Client: My target is a bacterial DUF2277 domain-containing protein, possibly just one domain of it: MCRNITELRGLEPPATDEEIAAAALQFVRKVSGLRQPPPGAAEAFDTAAAEVTASIHRLLKALPPRRQPPATVPPLRRPEVRARLGL

My starting minibinder is: SREVERLAGKTYRLVAEMDGPEQEDMDERANLLRFIAKVDKSPEKRRDAFRRLQRFHRHVKRAAAELRRWRAAGHHHQ

Predicted structure:
């Protein structure tokens, strides 16, 4: 299970655009085998991430409300991760 | 733009000096802020993401400098 790819539907507070984008970026990075956008193909990388972000946003908007929140939270909501990032 | 990519590149190079799980979290943070700074539809959000990338770069720079000092004090004997 990827660290940044977590359940987003039903979060309280609701998932932010940044949390959706973070999941999309991790997906694109993992599938492509890249750690970061490559200098020669950054536009292709960014386009893929933007398309996945938009698709996830549309899906979450179309789904009914969740009765209970997910058991996990995105990494940026976790104190130990925030501390590592200087937040 | 050009400045966003340059700052992200400097940040990635510093992250590569780190050990352990911090590298992935830091790479993902840099990737996110770079992405928003480049592609968000809102000019305000792009500028804000760039400022946040600058702050994150300084954070990583401090962490890398601390790690270098720790190593220079002999905590990584050859």
């Amino acid at each position: 299970m990827c660290r940044n790819i977590t359940e987003l539907r039903g979060l309280e507070p609701p998932a932010t655009d940044e949390e959706i984008a973070a999941a999309a970026l991790q997906f694109v990075r993992k599938v492509s085998g890249l750690r970061q956008p490559p200098p020669g193909a950054a536009e292709a990388f960014d386009t893929a991430a933007a398309e996945v972000t938009a698709s996830i946003h549309r899906l979450l908007k179309a789904l009914p409300p969740r009765r209970q929140p997910p058991a996990t939270v995105p990494p940026l909501r976790r104190p130990e991760v925030r501390a590592r990032l200087g937040l | 733009s050009r400045e966003v990519e340059r700052l992200a590149g400097k940040t990635y190079r510093l992250v590569a000096e780190m050990d352990g799980p911090e590298q992935e979290d830091m790479d993902e943070r840099a990737n996110l802020l770079r992405f928003i700074a480049k592609v968000d539809k809102s000019p305000e959000k792009r500028r804000d993401a760039f400022r946040r990338l600058q702050r994150f770069h300084r954070h990583v720079k401090r962490a890398a400098a601390e790690l270098r000092r720790w190593r220079a004090a002999g905590h990584h004997h050859q």

Consultant: The structures and binding effects here may be plausible, but all are computed rather than measured.

Client: Give me a call on E28P: keep, cut, or indifferent?

Consultant: Cut; predicted binding is far worse than for the starting design, our incumbent. Glu28, in the binder's second helix, forms a salt bridge with target Arg29. Proline removes the charge and probably disrupts the helix, though the mutant has no reliable pose to confirm that.

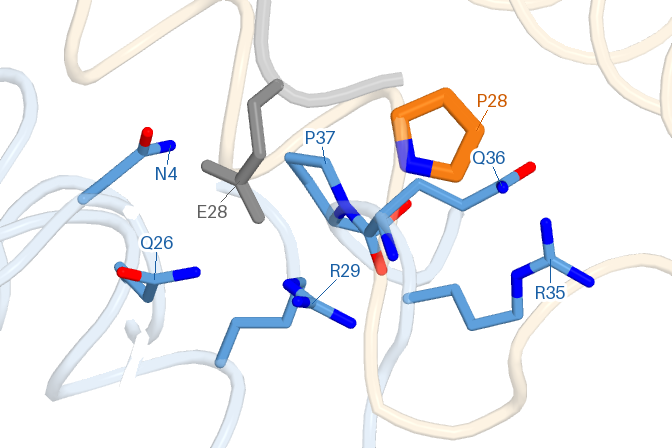
E28P overlaid on the starting pose near target Gln26, Arg29 and Arg35, with the old side chain gray, the new one orange and target residues blue. Throughout, dashed lines are the polar contacts of just the one model drawn; some don't hold up in repeat predictions, and the text doesn't count them.

Client: Is E22D something I'd regret ordering, binding-wise?

Consultant: Not really; predicted binding is about unchanged. In the second helix, the shorter aspartate rests against target Arg84 as glutamate does. Binder Arg29 gains contact with target Leu87, while binder Glu24 loses its hydrogen bond to target Gln26. The incumbent stays.

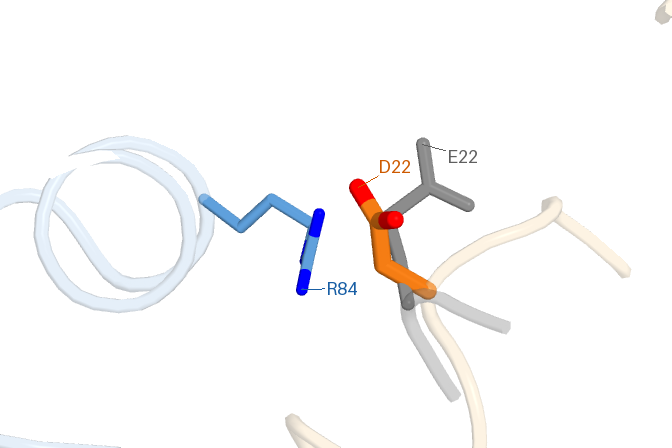
E22D beside target Arg84.

Client: What's the binding verdict on L32M?

Consultant: Unfavorable: weaker predicted binding. Leu32, also in the second helix, nestles against target Ala21, Ala22 and Leu25. Methionine keeps Leu25 but trades the alanines for Glu18, suggesting that branched leucine fits this nonpolar patch better than a long, flexible chain.

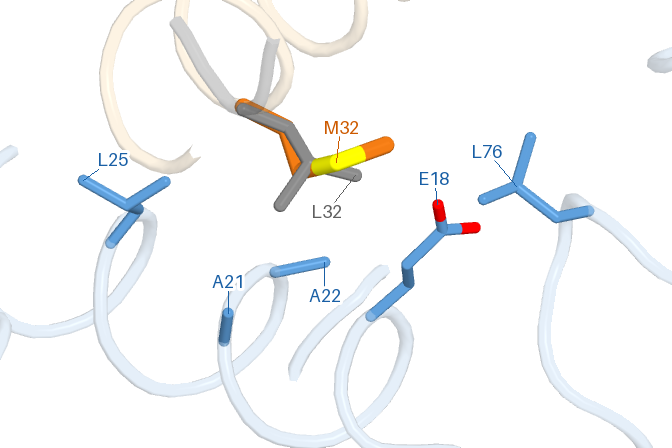
L32M with target Glu18, Ala21, Ala22 and Leu25.

Client: Keep, cut, or indifferent on M26F?

Consultant: Keep; modelled binding improves, making this mutant the incumbent. Met26 in the second helix only grazes target Arg84 and Leu85, whereas phenylalanine sits against both, probably because its broad ring covers more surface. Binder Glu22 also gains a salt bridge to target Arg84, and binder Arg29 reaches target Leu87.

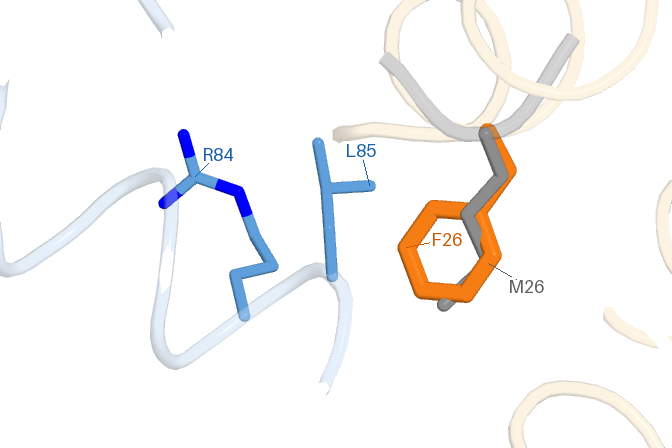
M26F beside target Arg84 and Leu85.

Client: Would I regret ordering D27L on top of that?

Consultant: No, it is predicted to improve binding. Next door in the helix, Asp27 forms a salt bridge with target Arg35; leucine instead lies against target Arg29 and Arg35, plausibly using their nonpolar stems. Charge pairing shifts to its neighbors: binder Glu24 picks up target Arg35, and binder Asp25 picks up target Arg3 and settles against Arg84. The incumbent is now M26F/D27L.

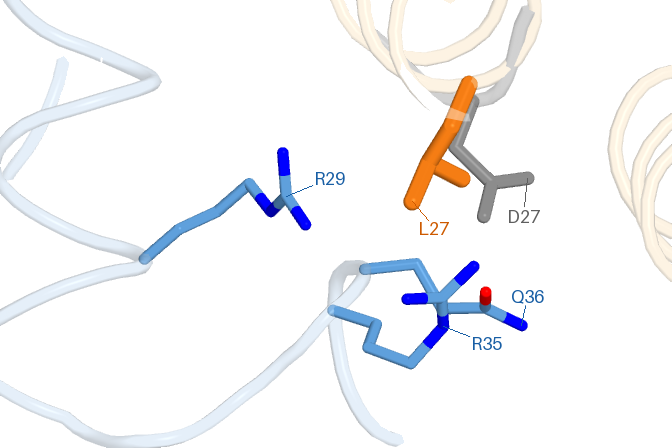
D27L with target Arg29, Arg35 and Gln36.

Client: What's the binding verdict on A73G?

Consultant: Indifferent: no real change is predicted. Neither alanine nor glycine at this third-helix position makes lasting contact with the target, so the incumbent stands.

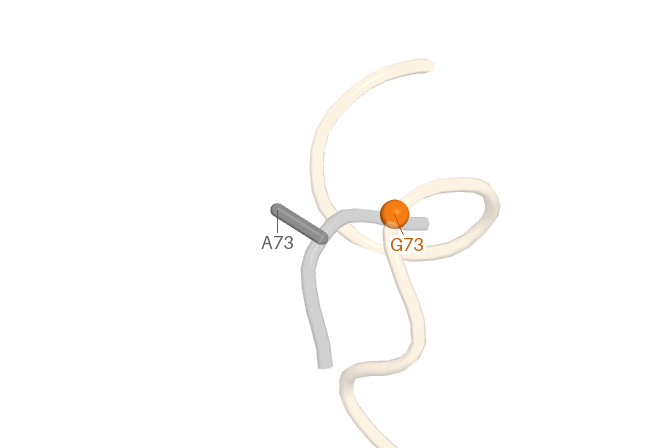
A73G, with no target residue near enough to draw.

Client: Give me a call on R29Y.

Consultant: Indifferent; computed binding is flat. The binder's Arg29, in the second helix, leans on target Leu85 and Leu87. Tyrosine keeps both and adds Leu76, while binder Glu28 gains a hydrogen bond to target Gln26. Those additions bring no clear benefit, so arginine stays.

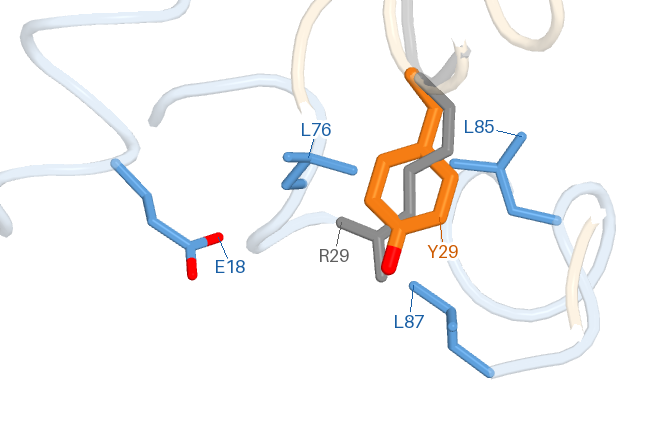
R29Y among target Leu76, Leu85 and Leu87.

Client: Is Q54R an order I'd regret?

Consultant: Not really; expected binding is much the same. Neither glutamine nor arginine at this third-helix site engages the target consistently, so the added charge apparently finds no partner.

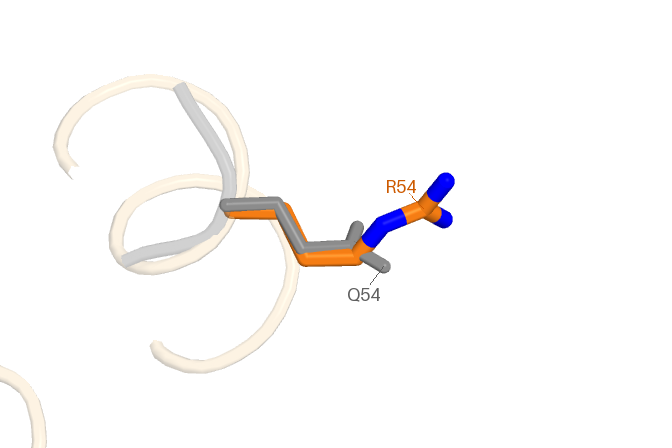
Q54R, with no target residue within drawing range.

Client: And the verdict on F50L?

Consultant: Indifferent: predicted binding holds level. Phe50 in the binder's third helix has no persistent target contact, nor does leucine, which keeps the position hydrophobic.

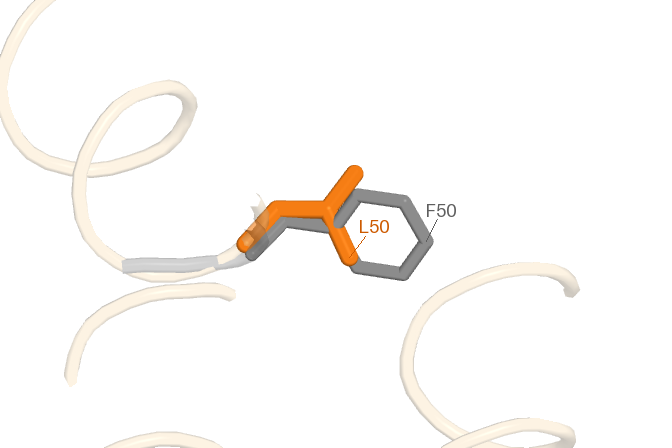
F50L, with no target residue close enough to show.

Client: Your call on L32N: keep, cut, or indifferent?

Consultant: Cut; predicted binding gets much worse. Asparagine keeps leucine's contacts with target Ala22 and Leu25 but loses Ala21. It hydrogen-bonds to the backbone of target Glu18, and binder Arg29 gains a salt bridge to that residue. Evidently these don't repay the likely cost of putting a polar amide on a greasy patch.

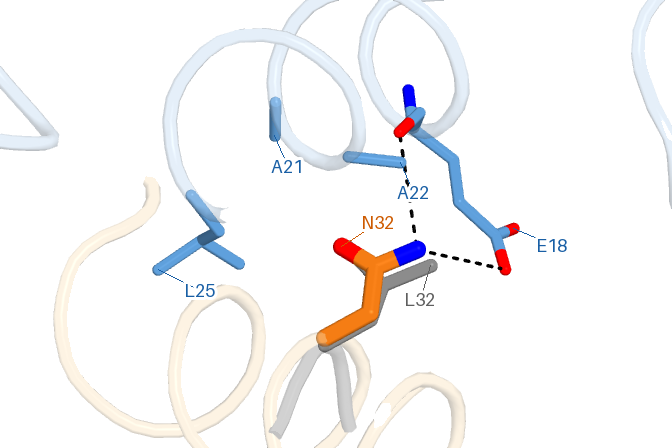
L32N with target Glu18, Ala21, Ala22 and Leu25.

Client: Would I regret R34H, binding-wise?

Consultant: Not really; modelled binding hardly moves. Binder Arg34, in the second helix, touches target Pro37 and forms a salt bridge with Asp46; histidine keeps only Pro37. Binder Asn31 loses contact with target Gln36, but binder Glu5 no longer sits near the like-charged Asp46, which may offset the losses.

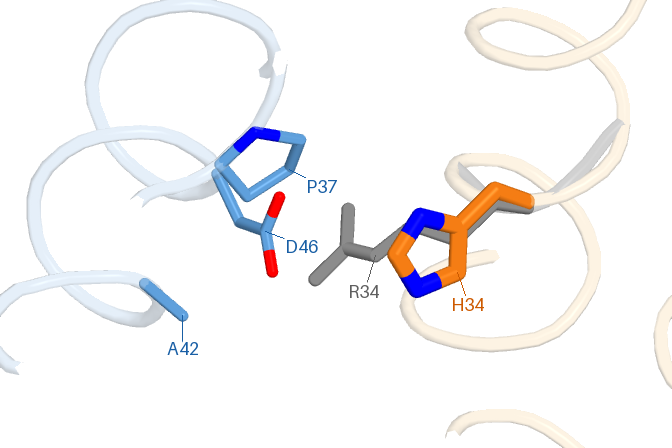
R34H near target Pro37, Ala42 and Asp46.

Client: What's the binding verdict on F35V?

Consultant: Unfavorable: binding is predicted to weaken. Phe35 in the second helix spans target Ala21, Leu25, Asp46, Ala49 and Ala50. Valine reaches only Leu25 and Asp46, so it seems too small to fill the site, and a new salt bridge from binder Arg29 to target Glu18 doesn't compensate.

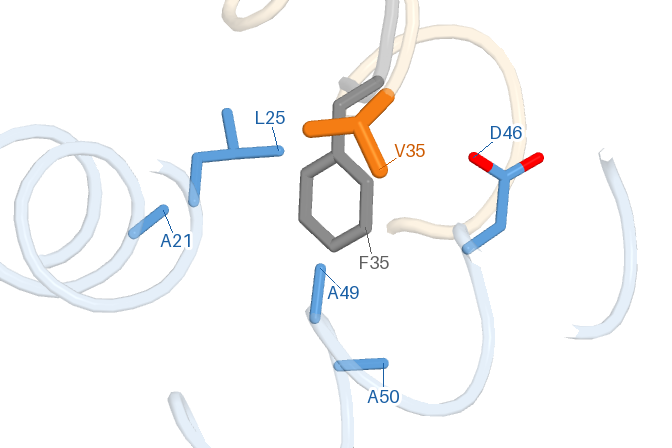
F35V with target Ala21, Leu25, Asp46, Ala49 and Ala50.

Client: Keep, cut, or indifferent on Q23D?

Consultant: Indifferent; predicted binding is flat. In the second helix, Gln23's hydrogen bond to target Arg35 becomes a salt bridge, so either polar partner seems adequate. Binder Glu28 gains contact with target Gln26, while binder Asp25 loses its packing against target Arg84. Glutamine stays.

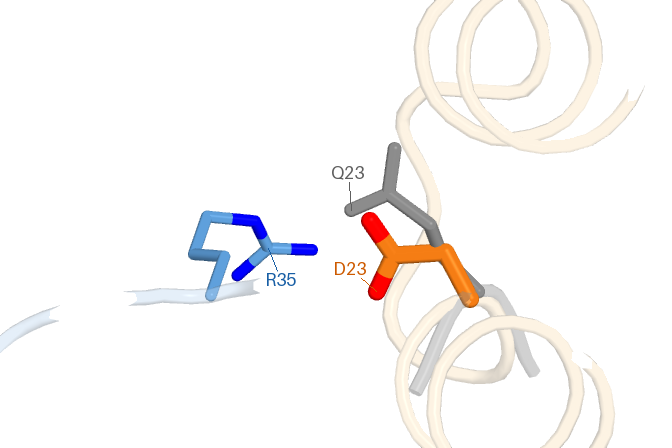
Q23D beside target Arg35.

Client: Is H59Q something I'd regret ordering?

Consultant: Not really; computed binding is about the same. His59 in the third helix hydrogen-bonds to the backbone of target Arg84 and Gly86 and rests on Leu85 and Gly86. Glutamine just hydrogen-bonds to the Leu85 backbone, which may be enough here.

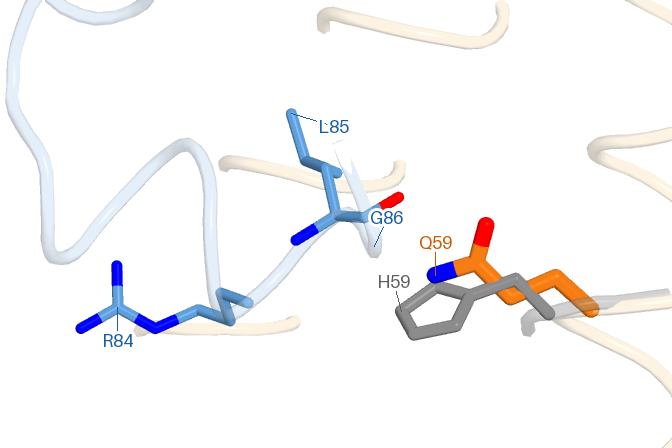
H59Q with target Arg84, Leu85 and Gly86.

Client: What's the verdict on D25Y?

Consultant: Indifferent: no real predicted change. Asp25 in the second helix forms salt bridges with target Arg3 and Arg84. Tyrosine instead lies against both and Val81, while binder Phe26 loses contact with Arg84. Packing appears to substitute for charge pairing without improving on the incumbent.

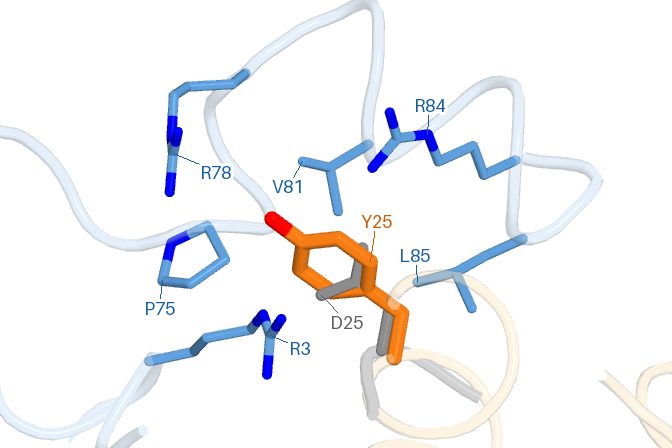
D25Y near target Arg3, Val81 and Arg84.

Client: Give me a call on F35R.

Consultant: Cut; modelled binding is far worse. Arginine retains phenylalanine's contacts with target Leu25, Ala49 and Ala50, but loses Ala21 and Asp46, forming no salt bridge with that aspartate. An unpaired charge in a mostly nonpolar site is the likely problem.

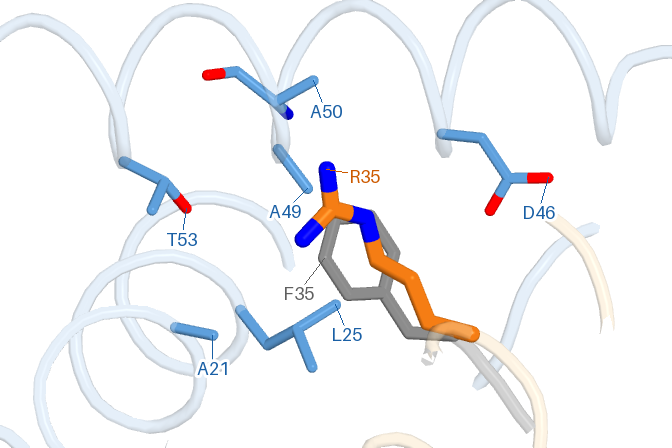
F35R with target Ala21, Leu25, Asp46, Ala49 and Ala50.

Client: Would I regret ordering Y12T?

Consultant: Probably; predicted binding gets worse. Tyr12 reaches from the binder's first helix to lie against target Gln36. Threonine scarcely brushes it, suggesting that this loop contact needs the larger side chain's reach.

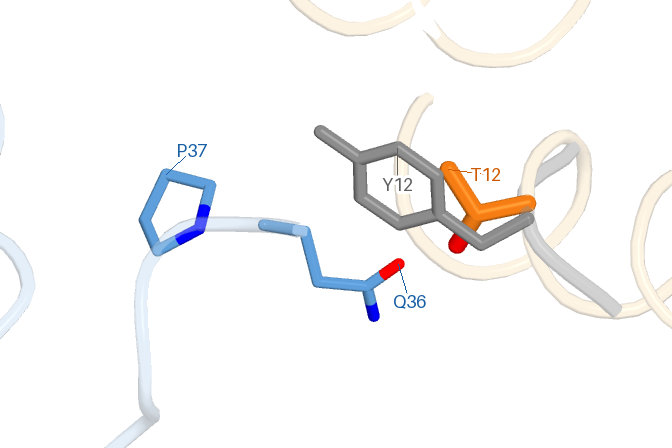
Y12T near target Gln36 and Pro37.

Client: What's the binding verdict on N31Y?

Consultant: Unfavorable: weaker binding is expected. Asn31 in the second helix hydrogen-bonds to the backbone of target Arg35 and touches Gln36. Tyrosine keeps both interactions and adds packing against target Arg29, Arg35 and Pro37, while binder Glu28 hydrogen-bonds to target Gln26. But binder Leu27 loses target Arg35, and binder Asp25 stops packing on target Arg84, so the ring may be displacing better contacts.

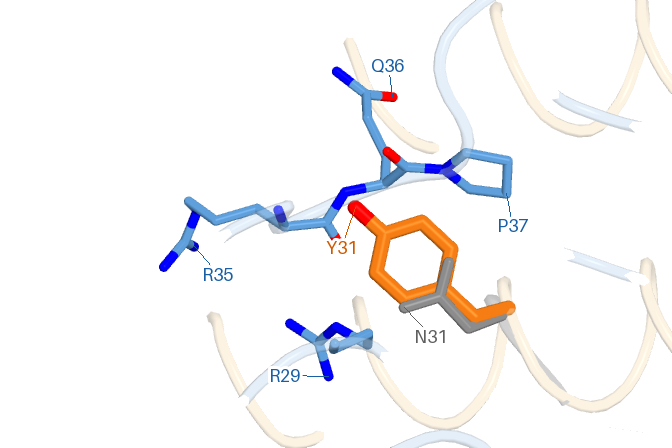
N31Y with target Arg29, Arg35, Gln36 and Pro37.

Client: Which design comes out best overall?

Consultant: M26F/D27L, with a confidently modelled interface and better predicted binding than the start. Its sequence is: SREVERLAGKTYRLVAEMDGPEQEDFLERANLLRFIAKVDKSPEKRRDAFRRLQRFHRHVKRAAAELRRWRAAGHHHQ

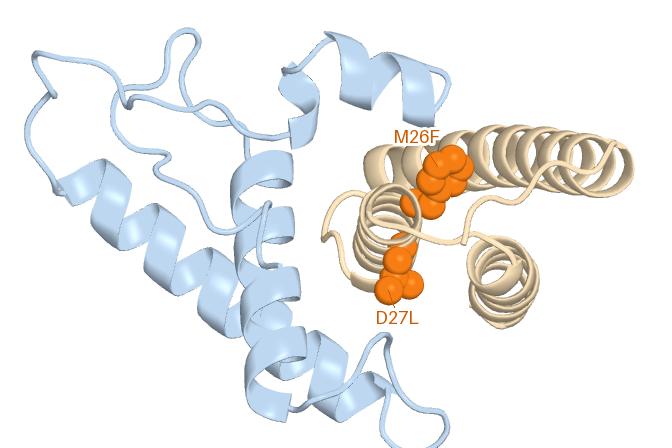
The final complex, with the target pale blue, the binder pale orange and the M26F/D27L side chains as orange spheres.

Client: So what does this target want from a binder?

Consultant: The predictions favor an intact second helix with well-fitted hydrophobic side chains. Binder Leu32 and Phe35 cover the patch around target Ala21 and Leu25, with branched leucine preferred at 32 and a large ring at 35. Binder Phe26 adds an aromatic surface against target Arg84 and Leu85, and Leu27 a nonpolar one along target Arg29 and Arg35. Along the target loop around Gln36, the predictions favor a compact asparagine at binder position 31 and a long-reaching tyrosine at 12.

Binder positions 22, 23, 25, 29, 34 and 59 touch the target but tolerate the replacements tried, as do the noncontacting positions 50, 54 and 73. The predictions argue against proline at 28, methionine or asparagine at 32, a small or charged side chain at 35, a bulky ring at 31 and a short side chain at 12.